# Mutating a nanobody against a DUF86 domain-containing protein

The target was a DUF86 domain-containing protein from Methanofollis.

Target sequence: MHDRERISVILADIDRYCADLKEFQIRSTDDLHDKKTYYAVSMVLFSLLNRVIDLGSEMVMGAALGTPATYRDIFRLLENDGIIDRELNRALSSLVYYRNLLSHEYHTFDESDLMEILTRLPQISYFVQQVRAALR

Starting nanobody, numbered sequentially along its chain: QVQLVESGGGLVQAGGSLRLSCAASGITISISTMAWYRQDPGKQRALVARIHVGGSTAYDDSVKGRFTISRDNAKNTVHLQMNSLKPEDTAVYYCNARSLRDLRKYWGQGTQVTVSS

Structure prediction before any mutation:
């Protein structure tokens, strides 16, 4: 890793956000009809997605894969170099789409979008576990 | 220091099989993407097969169904089983590692595979 301390902070933040999401126990869109829950989950997911992008960016820099032109380029570069596989690239790249909806198209964003992000939590956890194992 | 040492290359008749091995030291392959590349004279190294940390694999279209990459984390070795070999498979084969720990690439010295018709 290029900056082990910086990466460790990012991983700790991801772990914290994932733990917060698990405490909400969201199983279906019905659990998101409460406005307080909807907005809390939205904010935590936005923060989580930004940290996942930050982690990917640190890995691109540490592997000297160039400067990504977009957030989606981060995960494409990691896959092309073999750091992540095709399936993980697809899952993580799809999160960039939802992160952009949360940031500037929020009025078209709804519970079904939140559920789609939540289905990718296992792939986020997998990515984090692989990076964390490498740091030990 | 990291070392990747290939073995198992040689001369074989078309239709035959070879098993390449790559012994790694100074690097833990369980946290690395491991790969085999080949180099034809005058060309850049090209990916043949790759195995990711989680065990998923990718193959060049020309070798799918004939070559199998595998790894033994306990012995810190990676293998390329090469079946139904063709003369066009003749090349120098290199073991490659991309370590997640330092994000650096490491290369072996290469092993020659020659497939006669």

All structures and outcomes here were computed, and none was tested experimentally.

## S56G

The nanobody's Ser56, in CDR2, hydrogen-bonded to the target's Asp85. With glycine there, predicted affinity fell sharply, and the model could not place the nanobody reliably. Glycine has no hydroxyl to offer the carboxylate, and may also have loosened the loop.

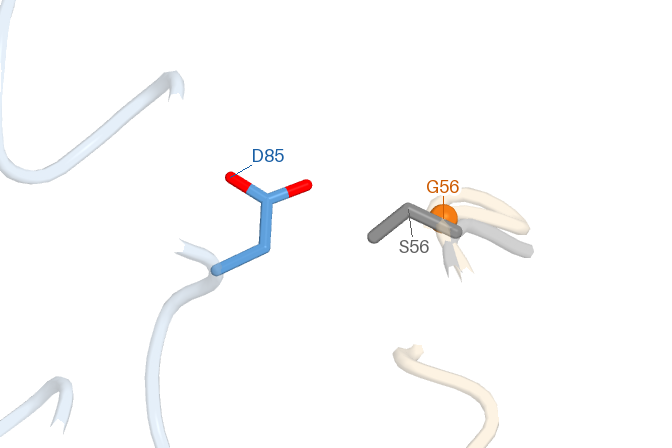
S56G beside the target's Asp85, with the old side chain gray, the new one orange and target residues blue. Throughout, dashed lines are the polar contacts of just the one model drawn; some don't hold up in repeat predictions, and the text doesn't count them.

## G54R and K105P

Gly54 in CDR2 hydrogen-bonded through its backbone to the target's Tyr126, while Lys105 in CDR3 formed a salt bridge with the target's Asp81. This candidate was predicted to diminish binding greatly, and no dependable complex emerged. Arginine adds bulk, and proline removes the charge and constrains the backbone; either could have been responsible.

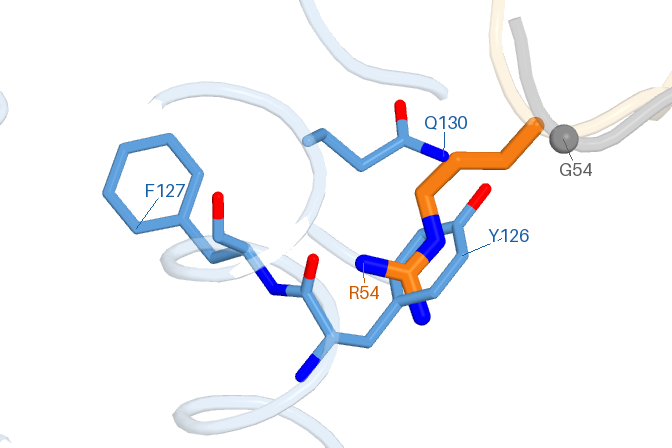
G54R, overlaid on the earlier pose, near the target's Tyr126, Phe127 and Gln130.

## H52N and R98V

His52 in CDR2 rested against the target's Gly82 and Asp85. Arg98 in CDR3 paired with the target's Asp81 and touched Ile83. Predicted affinity dropped steeply, leaving the binding position uncertain. Giving up a ring and a salt bridge together may have cost too much contact.

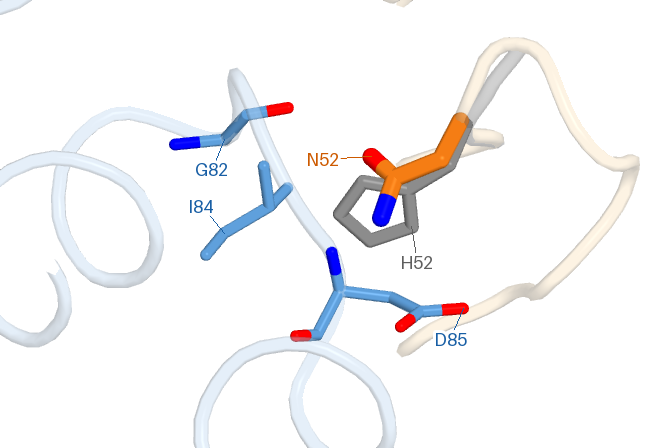
H52N, overlaid on the earlier pose, near the target's Gly82, Ile84 and Asp85.

## L100G

Leu100 in CDR3 lay against the target's Gln130. Removing its side chain caused a large fall in predicted affinity, and the nanobody found no convincing placement. Leucine probably supplied useful nonpolar contact with this helix.

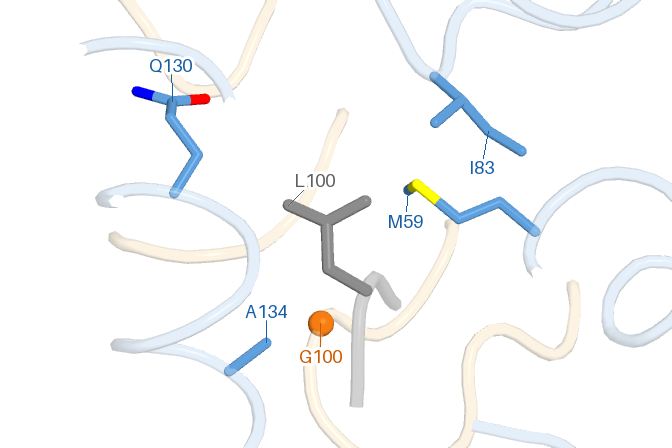
L100G, overlaid on the earlier pose, near the target's Ile83, Gln130 and Ala134.

## S56L and L103I

Ser56 bonded to the target's Asp85, and CDR3's Leu103 touched the target's Met59, Gly62 and Ala63. The pair was predicted to weaken binding severely, with no reliable arrangement of the chains. Like glycine, leucine at 56 lacks a hydroxyl, which could explain the loss, although isoleucine's different branching may have contributed.

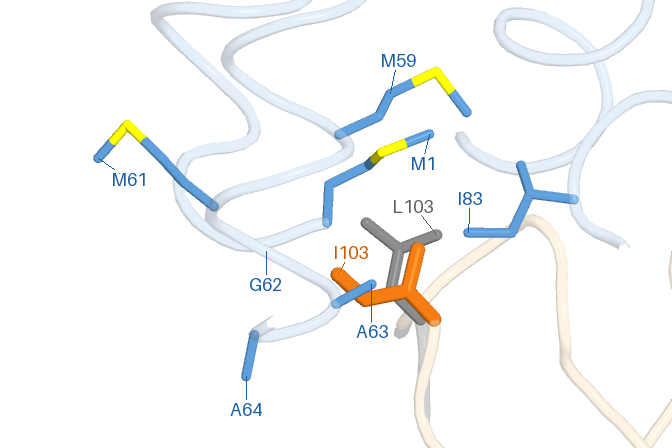
L103I, overlaid on the earlier pose, near the target's Met59, Gly62 and Ala63.

## G54A

This candidate added just a methyl group to Gly54, whose backbone bonded to the target's Tyr126. Predicted affinity plunged, and the complex became uncertain. Since alanine keeps the same backbone bonding groups, the site probably either lacked room for a side chain or required a conformation that favors glycine.

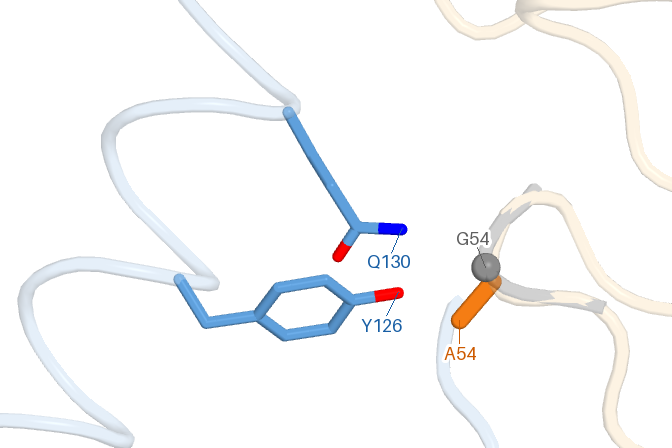
G54A near the target's Tyr126 and Gln130.

## G54N and L103V

Gly54, next to the target's Tyr126, became asparagine, and Leu103, against the target's Met59, Gly62 and Ala63, became valine. Modelled affinity was far lower, without a trustworthy binding position. The result fitted a need for glycine at 54, though valine's shorter reach could also have mattered.

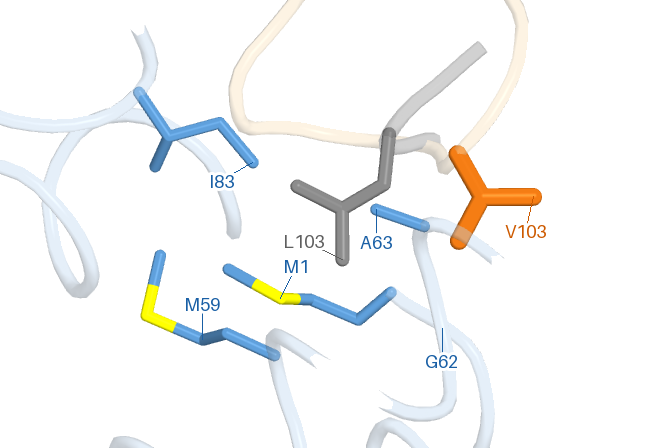
L103V, overlaid on the earlier pose, near the target's Met59, Gly62 and Ala63.

## L100Y

Tyrosine replaced Leu100, which touched the target's Gln130. Predicted affinity fell a long way, and the model settled on no clear complex. With glycine also disfavored, this spot appeared to suit a medium-sized aliphatic side chain.

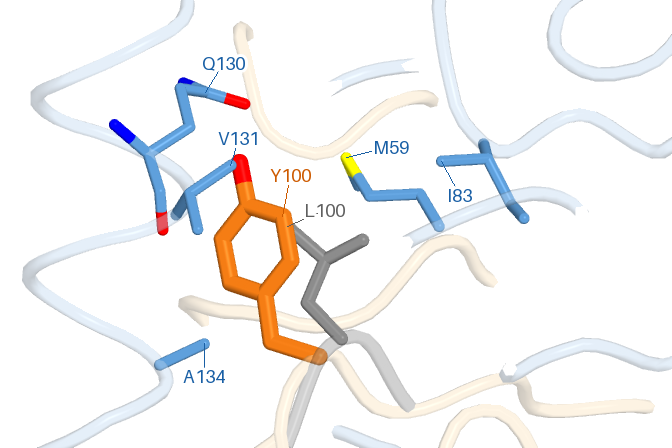
L100Y, overlaid on the earlier pose, near the target's Gln130, Val131 and Ala134.

## K105R

Lys105 formed a salt bridge with the target's Asp81. Arginine was predicted to boost binding, and this candidate replaced the starting nanobody as the working design. Arg105 kept the salt bridge and added a hydrogen bond to the backbone of Asp81. Its broad guanidinium group probably helped by reaching side chain and backbone at once.

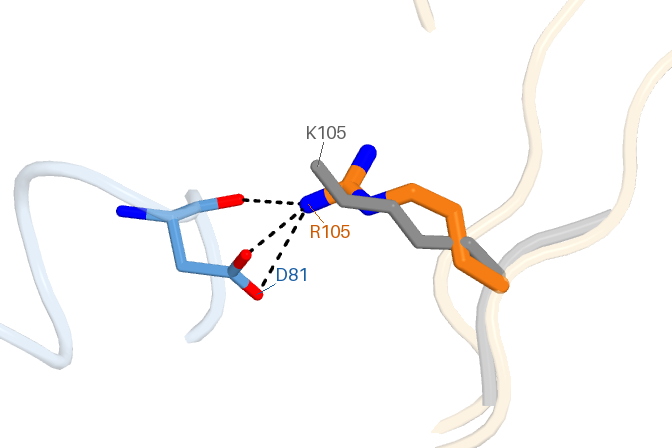
K105R beside the target's Asp81.

## R50G and R98Y

In the working design, CDR2's Arg50 hydrogen-bonded to the backbone of the target's Asp81 and touched Gly82, while Arg98 paired with Asp81 and touched Ile83. Predicted affinity declined drastically, and the placement was unreliable. Stripping both positive charges from around this acidic residue was a plausible cause.

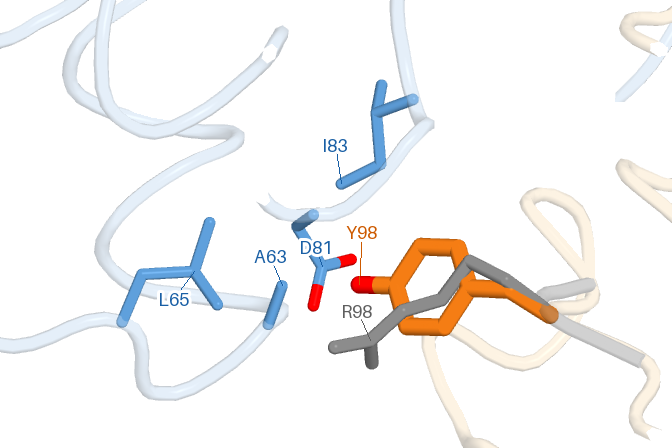
R98Y, overlaid on the earlier pose, near the target's Leu65, Asp81 and Ile83.

## I31M and H52F

Ile31 in CDR1 touched the target's Ala133 and Ala134, and His52 lay against the target's Gly82 and Asp85. Predicted affinity rose, so both mutations joined K105R in the working design.

Met31 kept the alanine contacts, while Phe52 additionally reached the target's Ile84. Elsewhere, Arg50 bonded to the backbone of the target's Asn80 and Leu100's backbone to the target's His2, while Val53 and Leu103 lost touch with the target's Gln130 and Met59, respectively. The larger, less polar ring may have covered the target's loop better, but neither mutation was tested alone.

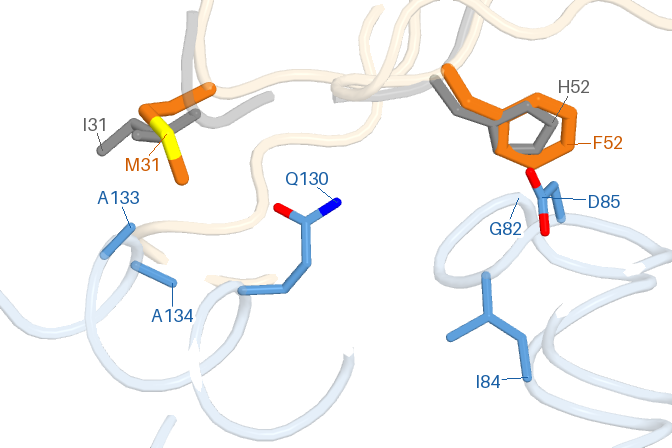
I31M and H52F near the target's Gly82, Ile84, Asp85, Ala133 and Ala134.

## T33G

Thr33 in CDR1 touched the target's Gly82 and hydrogen-bonded to its backbone. Glycine was predicted to diminish binding and was not kept. Gly33 only grazed Gly82, and the lost bond was a likely cause. Leu100 and Leu103 gained contact with the target's Ala134 and Met59, but Leu100's bond to the target's His2 disappeared, and Arg101 approached the target's similarly charged Arg4.

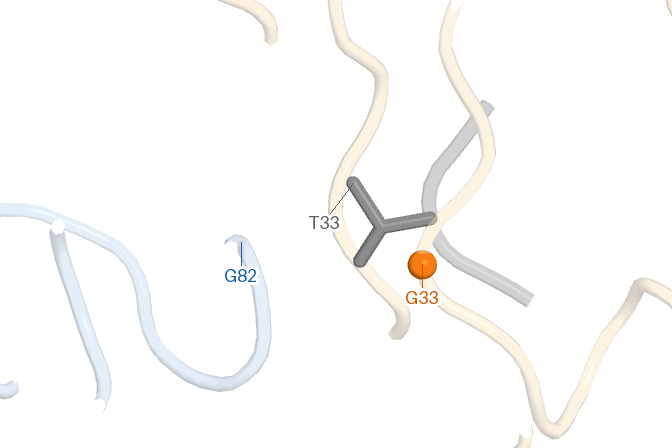
T33G beside the target's Gly82.

## R50K and R101S

Arg50 bonded to the backbone of the target's Asn80 and touched Gly82. Arg101 in CDR3 touched the target's Ala134 and hydrogen-bonded with His2 and the backbone of Arg136. A steep fall in predicted affinity followed, with no well-defined complex. Lysine preserves charge but not arginine's bonding geometry, and serine is much shorter, so either could have broken these links.

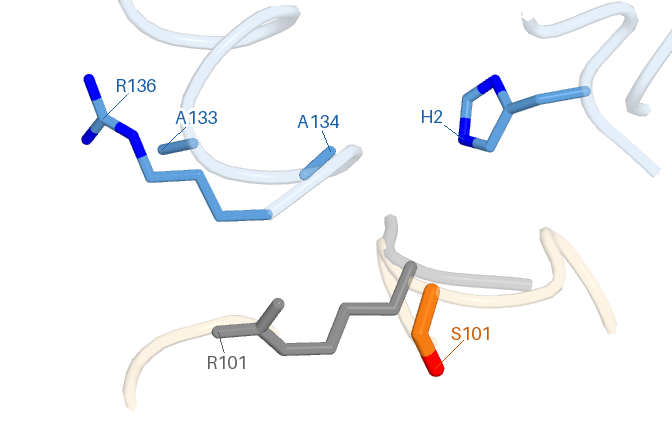
R101S, overlaid on the earlier pose, near the target's His2, Ala134 and Arg136.

## R50H and L103E

Arg50 engaged the target's Asn80 and Gly82, while Leu103 touched the target's His2, Gly62 and Ala63. Binding was predicted to be much weaker, and the nanobody's position was unresolved. Histidine may have fallen short of the loop, or glutamate's charge may have suited the largely nonpolar patch poorly.

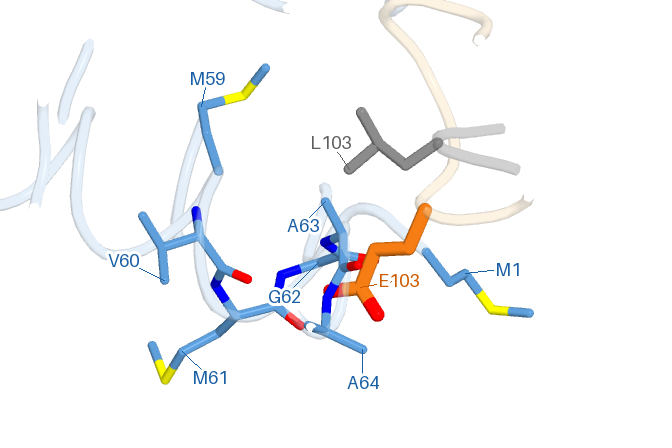
L103E, overlaid on the earlier pose, near the target's Met59, Gly62 and Ala63.

## R98V

Arg98, which paired with the target's Asp81 and touched Ile83, was now mutated alone. Predicted affinity fell sharply, and the working design stood. Val98 made only marginal contact with those residues, and Arg50 lost its bond to the target's Asn80, although Leu103 regained the target's Met59. Valine apparently sat too far away to compensate for the salt bridge.

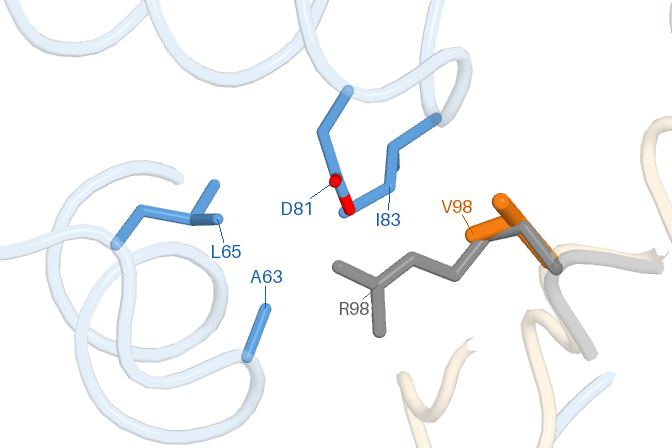
R98V near the target's Leu65, Asp81 and Ile83.

## T33G and R98V

This candidate combined mutations at Thr33, bonded to the target's Gly82, and Arg98, paired with the target's Asp81. Although each had lowered predicted affinity alone, together they raised it, and both entered the working design.

Val98 now sat against the target's Asp81 and Ile83, with Gly33 just skimming that loop. Val53 formed a backbone-to-backbone hydrogen bond with the target's Gly82 and touched Ile83, and Arg50 gained contact with Asp81. Leu100 and Leu103 let go of the target's His2, and Leu103 also left Gly62. Shrinking both side chains probably let the target's loop settle closer, whereas either remaining one would have held it away.

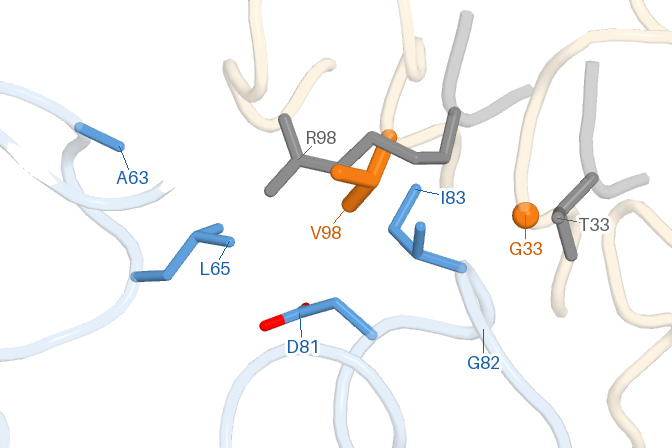
T33G and R98V near the target's Asp81, Gly82 and Ile83.

## F52R and L103Q

Phe52 covered the target's Gly82, Ile84 and Asp85, and Leu103 now nestled among the target's Met59, Leu65, Leu78 and Ile83. The mutations were predicted to diminish binding heavily, gave no credible complex and were dropped. Both put polar groups in place of hydrophobic ones, which probably outweighed any attraction between arginine and Asp85.

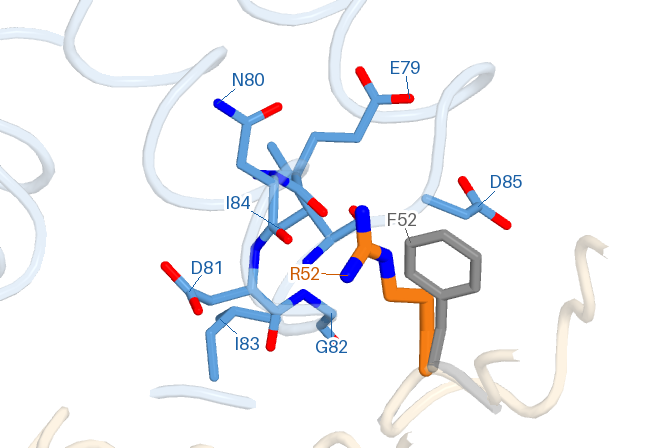
F52R, overlaid on the earlier pose, near the target's Gly82, Ile84 and Asp85.

## The final design

The best design carried I31M, T33G, H52F, R98V and K105R. Its interface was modelled with confidence, and its predicted affinity was far above that of the starting nanobody.

Final sequence: QVQLVESGGGLVQAGGSLRLSCAASGITISMSGMAWYRQDPGKQRALVARIFVGGSTAYDDSVKGRFTISRDNAKNTVHLQMNSLKPEDTAVYYCNAVSLRDLRRYWGQGTQVTVSS

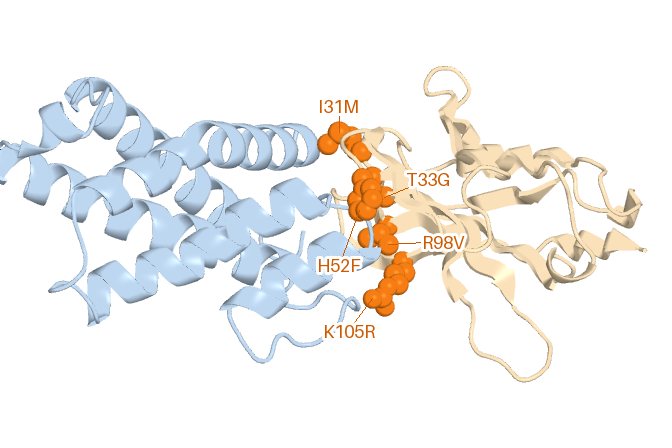
The final complex, with the target pale blue, the nanobody pale orange and the mutated side chains as orange spheres.

## What the predictions favored

The interface centered on the target's loop from Asp81 to Asp85. Against it, the predictions favored a nanobody with arginine at 105 to pair with Asp81, a serine hydroxyl at 56 for Asp85, and a close fit from Phe52, Val53 and Val98. Val98 and Gly33 were favored only together.

Around that center, the nanobody's Leu100 met the target's Ile83, Gln130 and Ala134, Leu103 filled the hydrophobic patch by Met59 and Leu78, and Met31 covered Ala133 and Ala134. Arg50 and Arg101 bonded to the target's backbone at Asn80 and at the C-terminus, respectively. Positions 31, 50, 52, 101 and 103 were only ever mutated alongside another, so their individual preferences remained less certain.

The predictions argued against adding a side chain at 54, losing the hydroxyl at 56, placing glycine or tyrosine at 100, and shrinking either 33 or 98 without the other.